The target is the DUF2267 domain-containing protein from Desulfocurvibacter africanus.

Target sequence: MNFSQFVQRVQERSSAPSREASTTAAISVLTTLSERISRGQRLNLSAQLPNELKPPFMTDDRQEGFGVEEFVRRVQGRCGVEHDEAAALSRAVLGTLNEAIAPGEIDDVASELPKEFDSLLSGNA

Starting minibinder sequence: MSFKEKVKKIVGGKPVAYYVAFNKAKESVYRAMEETKGDKKEQKRLKKALKLIKKIMKIAYEKI

In silico complex, binder last:
Amino acid sequence: MNFSQFVQRVQERSSAPSREASTTAAISVLTTLSERISRGQRLNLSAQLPNELKPPFMTDDRQEGFGVEEFVRRVQGRCGVEHDEAAALSRAVLGTLNEAIAPGEIDDVASELPKEFDSLLSGNA
Amino acid sequence: MSFKEKVKKIVGGKPVAYYVAFNKAKESVYRAMEETKGDKKEQKRLKKALKLIKKIMKIAYEKI
């Protein structure tokens, strides 16, 4: 899946009003995910993504331990949207991520996350 | 050289990397604003910083 296809799928899975909003959502959600997962998982995901979506995962920052509420709050601030829309965008981007990576790789990502993240991964992930 | 042209030169061929970095900075500024509610002078400074970060991010986005 290339960058253009990824952004189109995010837009199709969401109520984002434009390609720009969908691109912002893709980058914002993947940036927030990268902060919550291990360095090894960042590298694994970046290897399966188009070049334009690798930068969120190319960081040496320490892995943070925040929960789903903080995840959504970061997406909300990064996208400039209301809480419920931030949660919906998170689900849309994470669902598109699941489509873009090899089968079973999303389960490896989920294994690093608290169970409360199921609310973002279970809907069409 | 205009501000926009300076930013375009800086972001060069890595506009998403700069977009990501400034998107993280934007979130940090929002947190600082929450932590300094009631400090009118600091709120004003942080709003100025936020405006500049958003400008840079918009210009970086145009290069994506």

All structures and binding effects described here came from computation, and none is an experimental measurement.

Trial 1 made the swaps K58Y+Y61D in the binder's third helix, and predicted affinity decreased sharply. In the starting design, K58 had formed a salt bridge with the target's E20, while Y61 lay against the target's E20 and T23. The variant could not be docked reliably. Removing a positive charge and adding a negative one beside a glutamate was plausibly unfavorable, though neither swap was tested alone.

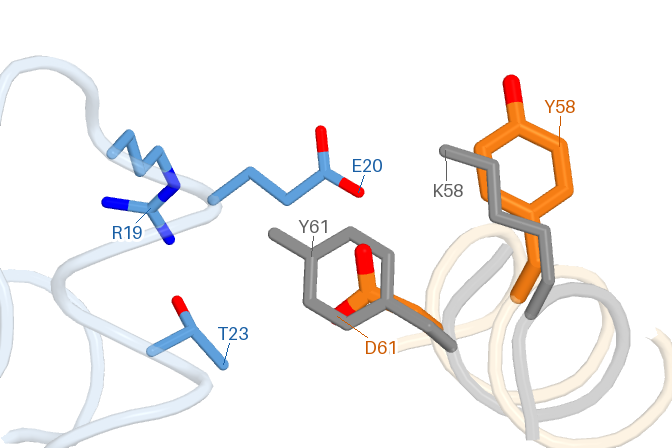
K58Y+Y61D beside target R19, E20 and T23, with old side chains in gray, new ones in orange and target residues in blue. Only one of the repeated predictions is pictured each time, with dashes for its possible hydrogen bonds; the text counts only contacts that most of the models share.

Trial 2, Y61L, increased predicted affinity. Leucine rested on the same target residues as tyrosine, E20 and T23, which suggested that a smaller nonpolar side chain was enough here. Binder V16 picked up a contact with target E52, and the gain came despite the loss of the salt bridge from binder K58 to target E20. This variant became the parent, the best design so far and the base for further swaps.

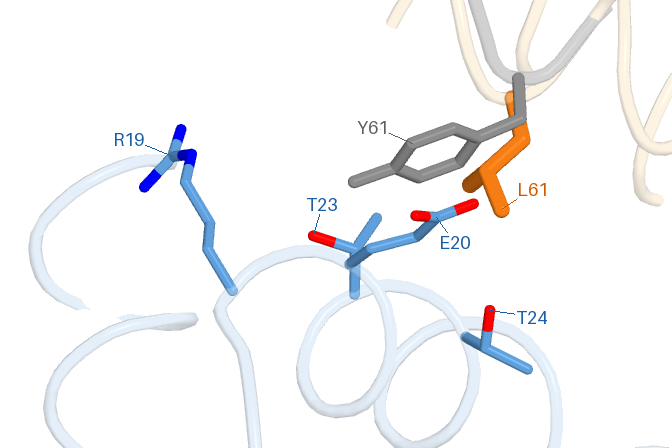
Y61L with target R19, E20, T23 and T24.

In trial 3, A17M+K24T in the second helix caused a large decrease in predicted affinity. Binder A17 had only grazed target P55, whereas K24 had lain across target T31 and paired with D61 in a target loop. No dependable binding mode emerged. Threonine lacks lysine's reach and charge, and methionine may have crowded the proline, so either could have been responsible.

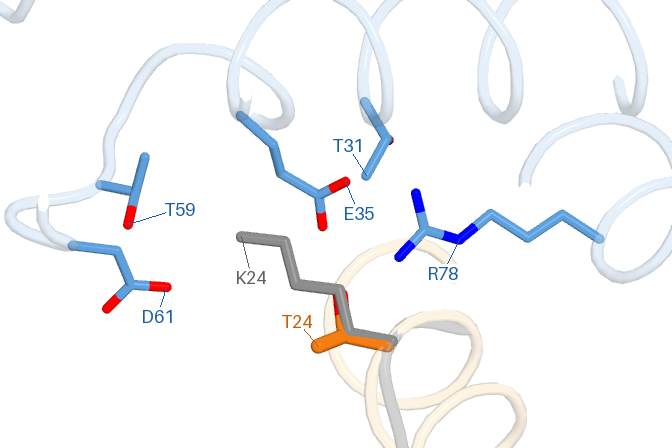
K24T overlaid on the parent's pose, near target T31, E35, T59 and D61.

Trial 4 introduced V16H+K26D, and predicted affinity fell steeply. Binder V16 had sat against target E52 and P55, and K26 had hydrogen bonded to the backbone of target G77 and R78. The variant's placement was too uncertain to assign contacts. Aspartate cannot donate hydrogen bonds as lysine does, and histidine is bulkier and more polar than valine, but their effects could not be separated.

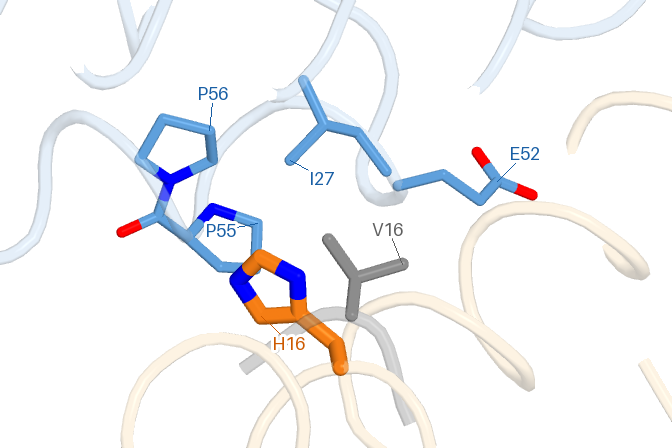
V16H overlaid on the parent's pose, among target I27, E52, P55 and P56.

With N23V+A60I in trial 5, predicted affinity increased greatly. Binder position 23 gave up its hydrogen bond to target S28 but stayed against R78, where valine could cover the nonpolar stretch of the arginine. Position 60 had no consistent target contact before or after. Binder Y19 gained packing on target T24 and V20 on P55, while K26 lost its backbone hydrogen bonds. Valine's fit was an attractive explanation, but I60 might have helped through the binder's own fold. Both swaps were carried into the new parent.

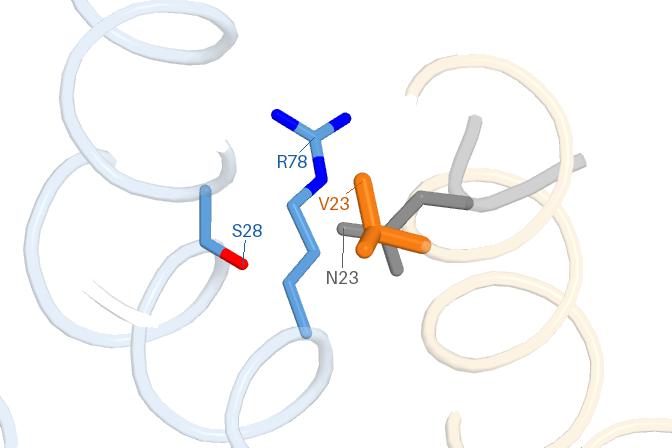
N23V next to target S28 and R78.

Trial 6 was V20I, which decreased predicted affinity by a wide margin. Isoleucine touched target P55 and P56 just as valine had, but binder K24 came away from target T31. The extra carbon may have wedged the helix outward, although so small a change in contacts did not fully explain the drop.

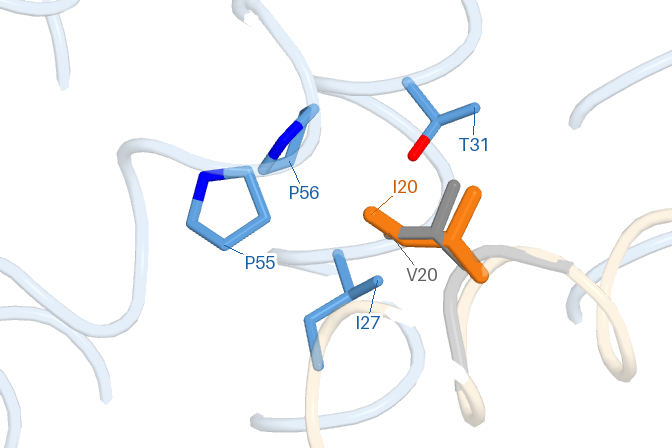
V20I among target I27, T31, P55 and P56.

E27P, in trial 7, also brought a large decrease in predicted affinity. The parent's E27 had lain along target R74, G77 and R78 and formed a salt bridge with R78. Proline retained only packing on R78, and binder R31 lost its salt bridge to target E70. New contacts, including binder V23 with target T31, did not compensate. Besides removing the charge, proline probably strained the middle of the helix.

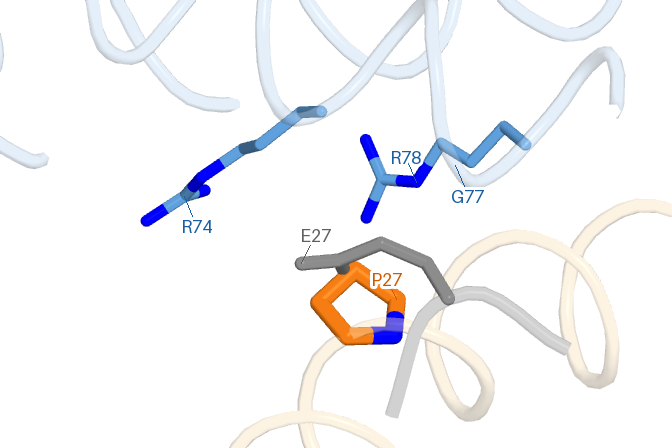
E27P facing target R74, G77 and R78.

Trial 8 tested V16T, and predicted affinity decreased. Threonine kept valine's contacts with target I27, E52 and P55 and added a hydrogen bond to the E52 backbone, while binder V20 slipped off P55. Since the two side chains have nearly the same shape, the likely cost was putting a hydroxyl in a largely nonpolar patch.

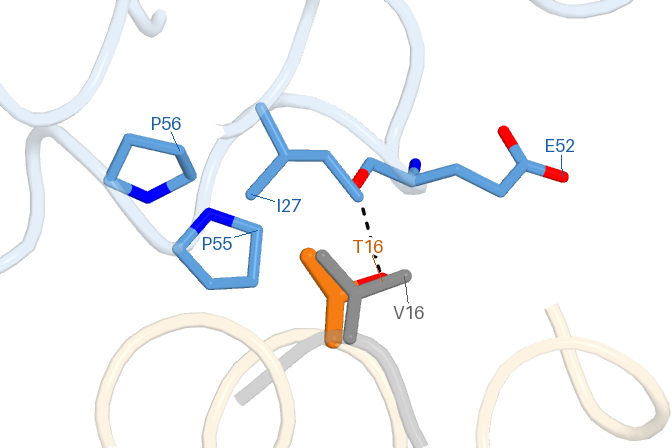
V16T with target I27, E52, P55 and P56.

In trial 9, K26W sent predicted affinity far below the parent's. By then, binder K26 only brushed target G77 through G80, where a helix ends and a loop begins. The tryptophan variant had no credible docked arrangement. A lightly engaged position evidently need not be a free one, and the rigid ring may have been unable to fit this edge.

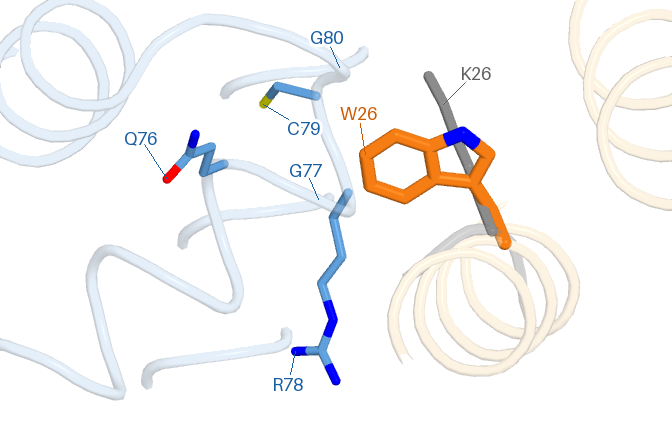
K26W overlaid on the parent's pose, beside target Q76 through G80.

Trial 10, E27L, decreased predicted affinity severely. The complex became too uncertain to show what replaced the glutamate's contacts with target R74, G77 and R78. Leucine suits helices well but cannot form a salt bridge, so the result pointed to a need for charge here.

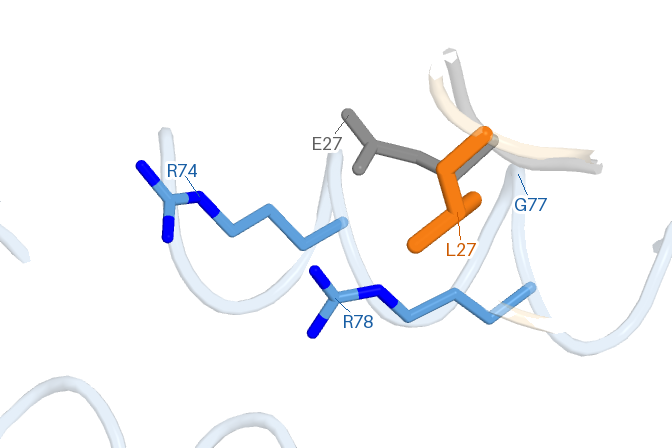
E27L overlaid on the parent's pose, near target R74, G77 and R78.

The swap in trial 11 was E27Q, and predicted affinity again dropped heavily, with no well-defined binding mode. Glutamine nearly matches glutamate in size and can still hydrogen bond. That made this the clearest evidence that the negative charge facing target R78 mattered.

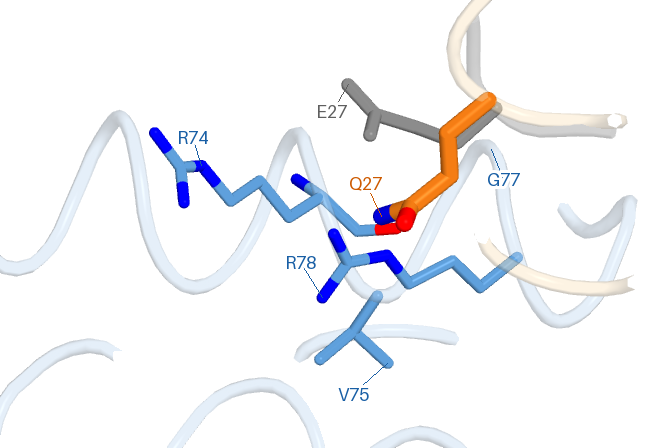
E27Q overlaid on the parent's pose, near target R74, V75, G77 and R78.

Trial 12 combined A17P+R31H and produced a large decrease in predicted affinity. Binder P17 pressed on target P55 more than alanine had, but H31 made no lasting contact, where arginine had paired with target E70 and leaned on R73. The binder shifted, with its Y19 trading a hydrogen bond to target T24 for one to the E52 backbone, and its V16 leaving target I27 and E52. Either swap could have driven the movement.

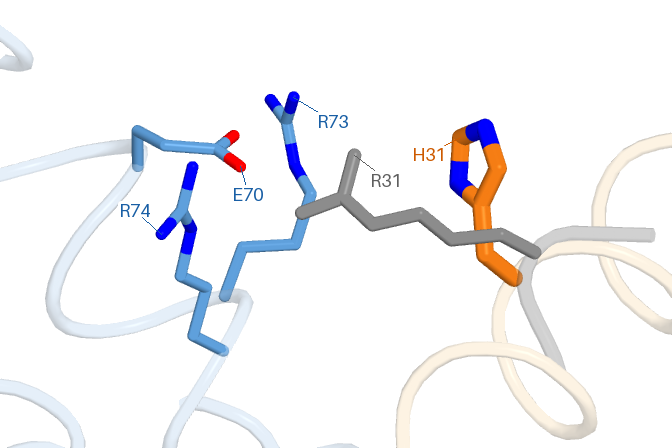
R31H opposite target E70, R73 and R74.

For trial 13, E27D, predicted affinity decreased. Aspartate kept the salt bridge to target R78 but lost the packing along R74, G77 and R78, and sat near the like-charged target E35. Binder Y19 also let go of target T24. New salt bridges from binder K24 to target D61 and binder K58 to target E20 did not make up the difference. Glutamate's length seemed to matter along with its charge.

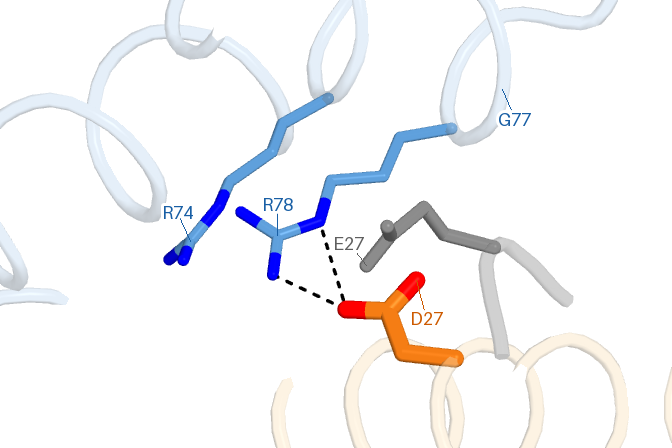
E27D with target R74, G77 and R78.

Trial 14 made K26R, and predicted affinity increased. Where lysine had hardly engaged, arginine hydrogen bonded to the backbone of target R78 and C79 and rested against C79, although binder V20 lost touch with target P55. Carbonyls at the end of a helix are often short of partners, and arginine's long reach and multiple donors probably suited them. R26 was kept in the parent from then on.

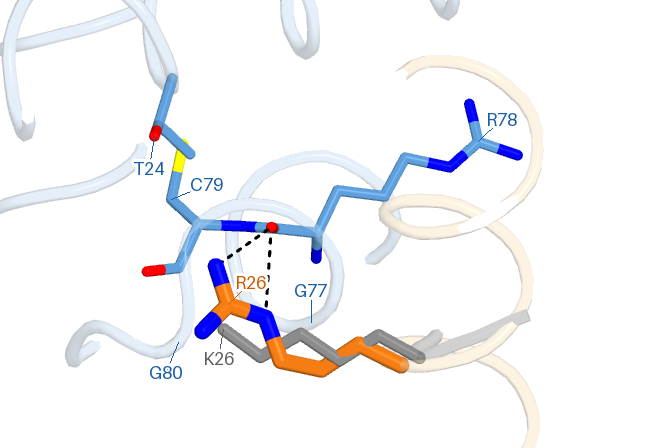
K26R beside target T24 and G77 through G80.

In trial 15, V23D+R26L led to a steep decrease in predicted affinity. Binder D23 stayed against target R78 and added a salt bridge to it, while L26 had none of arginine's hydrogen bonds and no stable target contact. Binder Y19 separated from target T24, and binder K24 from target T31.

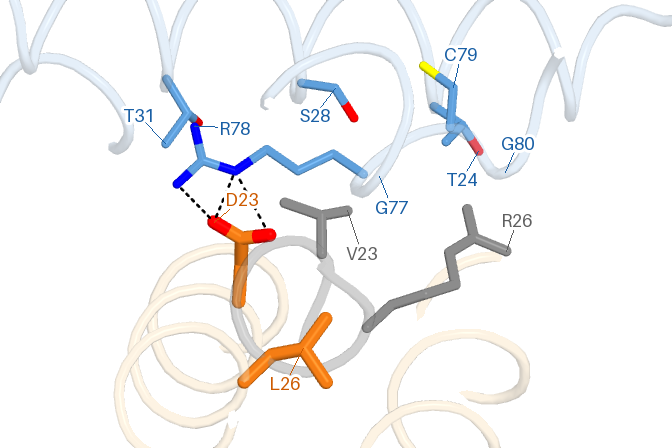
V23D+R26L near target T24, S28, T31 and G77 through G80.

Trial 16 took V23D alone, and the decrease in predicted affinity was again large. The same salt bridge to target R78 appeared, and the same contacts with target T24 and T31 vanished, so R26L had not been needed for those losses. Partly burying a carboxylate may have cost more than the ion pair returned, especially with binder E27 nearby and already paired with that arginine in the parent.

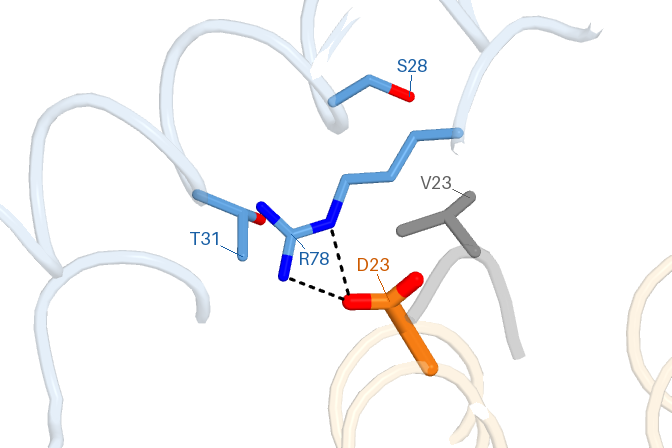
V23D with target S28, T31 and R78.

Trial 17, Y19L+S28A, left predicted affinity essentially unchanged. Binder L19 still packed against target I27 but gave up tyrosine's hydrogen bond and packing with target T24. Binder position 28 had no regular target contact in either form. Binder V20 regained target P55, while binder K24 lost a salt bridge to target E35. The tyrosine hydroxyl therefore looked dispensable, unless A28 had offset its loss. Neither swap was carried forward.

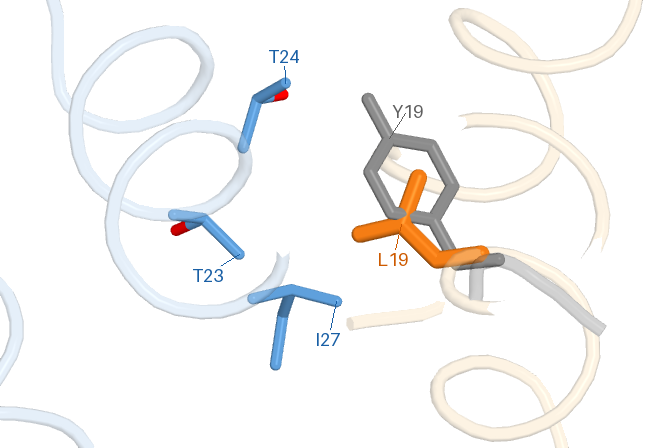
Y19L near target T23, T24 and I27.

With K24Y+E27P in trial 18, predicted affinity decreased drastically, and the binder could not be placed with any certainty. The swaps removed the charges that had paired binder K24 with target E35 and binder E27 with target R78. Since E27P alone had been very damaging in an earlier parent, this said little about tyrosine at 24.

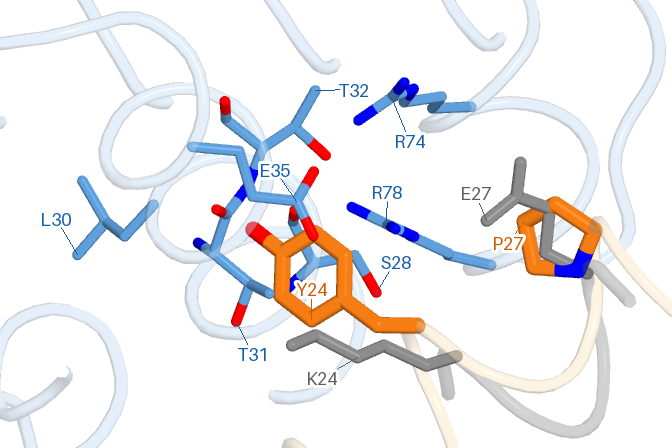
K24Y+E27P overlaid on the parent's pose, near target T31, E35, R74 and R78.

Trial 19 applied E27D to the parent carrying R26, and predicted affinity decreased sharply. As before, aspartate held the salt bridge to target R78, lost glutamate's packing and approached target E35. Binder Y19 left target T24, and binder K24 left target T31. The shorter side chain may have had to pull the helix out of position to reach the arginine.

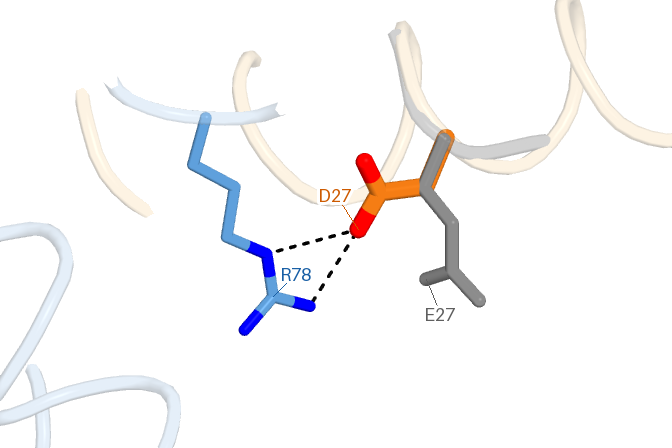
E27D beside target R78, with the parent binder overlaid on the variant's pose.

The best design overall was the one from trial 14, carrying N23V+K26R+A60I+Y61L. Its predicted affinity was far higher than the starting design's, and its interface was modelled with confidence.

Final minibinder sequence: MSFKEKVKKIVGGKPVAYYVAFVKARESVYRAMEETKGDKKEQKRLKKALKLIKKIMKIILEKI

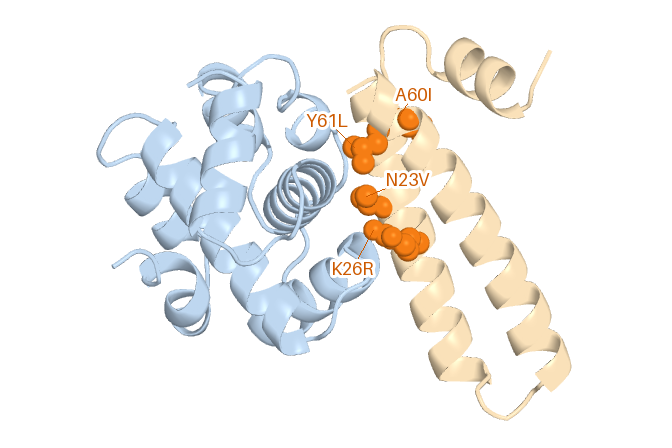
The whole final complex, with the target in pale blue, the binder in pale orange and side chains that differ from the start as orange spheres.

The predictions favored a binder whose second helix engaged target R78 in several ways at once. Glutamate at binder position 27 supplied both charge and packing, and every replacement tried lowered predicted affinity. Arginine at 26 reached the backbone of target R78 and C79, and valine at 23, which arrived together with I60, covered the R78 side chain.

Toward the start of that helix, the models preferred compact nonpolar side chains, with valine at 16 against target I27, E52 and P55 and valine at 20 against P56. Position 19 accepted tyrosine or, alongside S28A, leucine on target I27. Binder K24 and R31 paired with target E35 and E70, though they were only ever changed along with other positions. In the third helix, leucine at 61 beat tyrosine against target E20 and T23. Binder Y30 on target G77 and G80, and binder I64 on target F3, completed the interface and went untested.

The predictions argued against shortening or neutralizing the binder's E27 or replacing it with proline, and against aspartate at 23, tryptophan at 26, extra bulk at 20 and a hydroxyl at 16. An added hydrogen bond or salt bridge did not raise predicted affinity when it came at the expense of well-fitted nonpolar packing.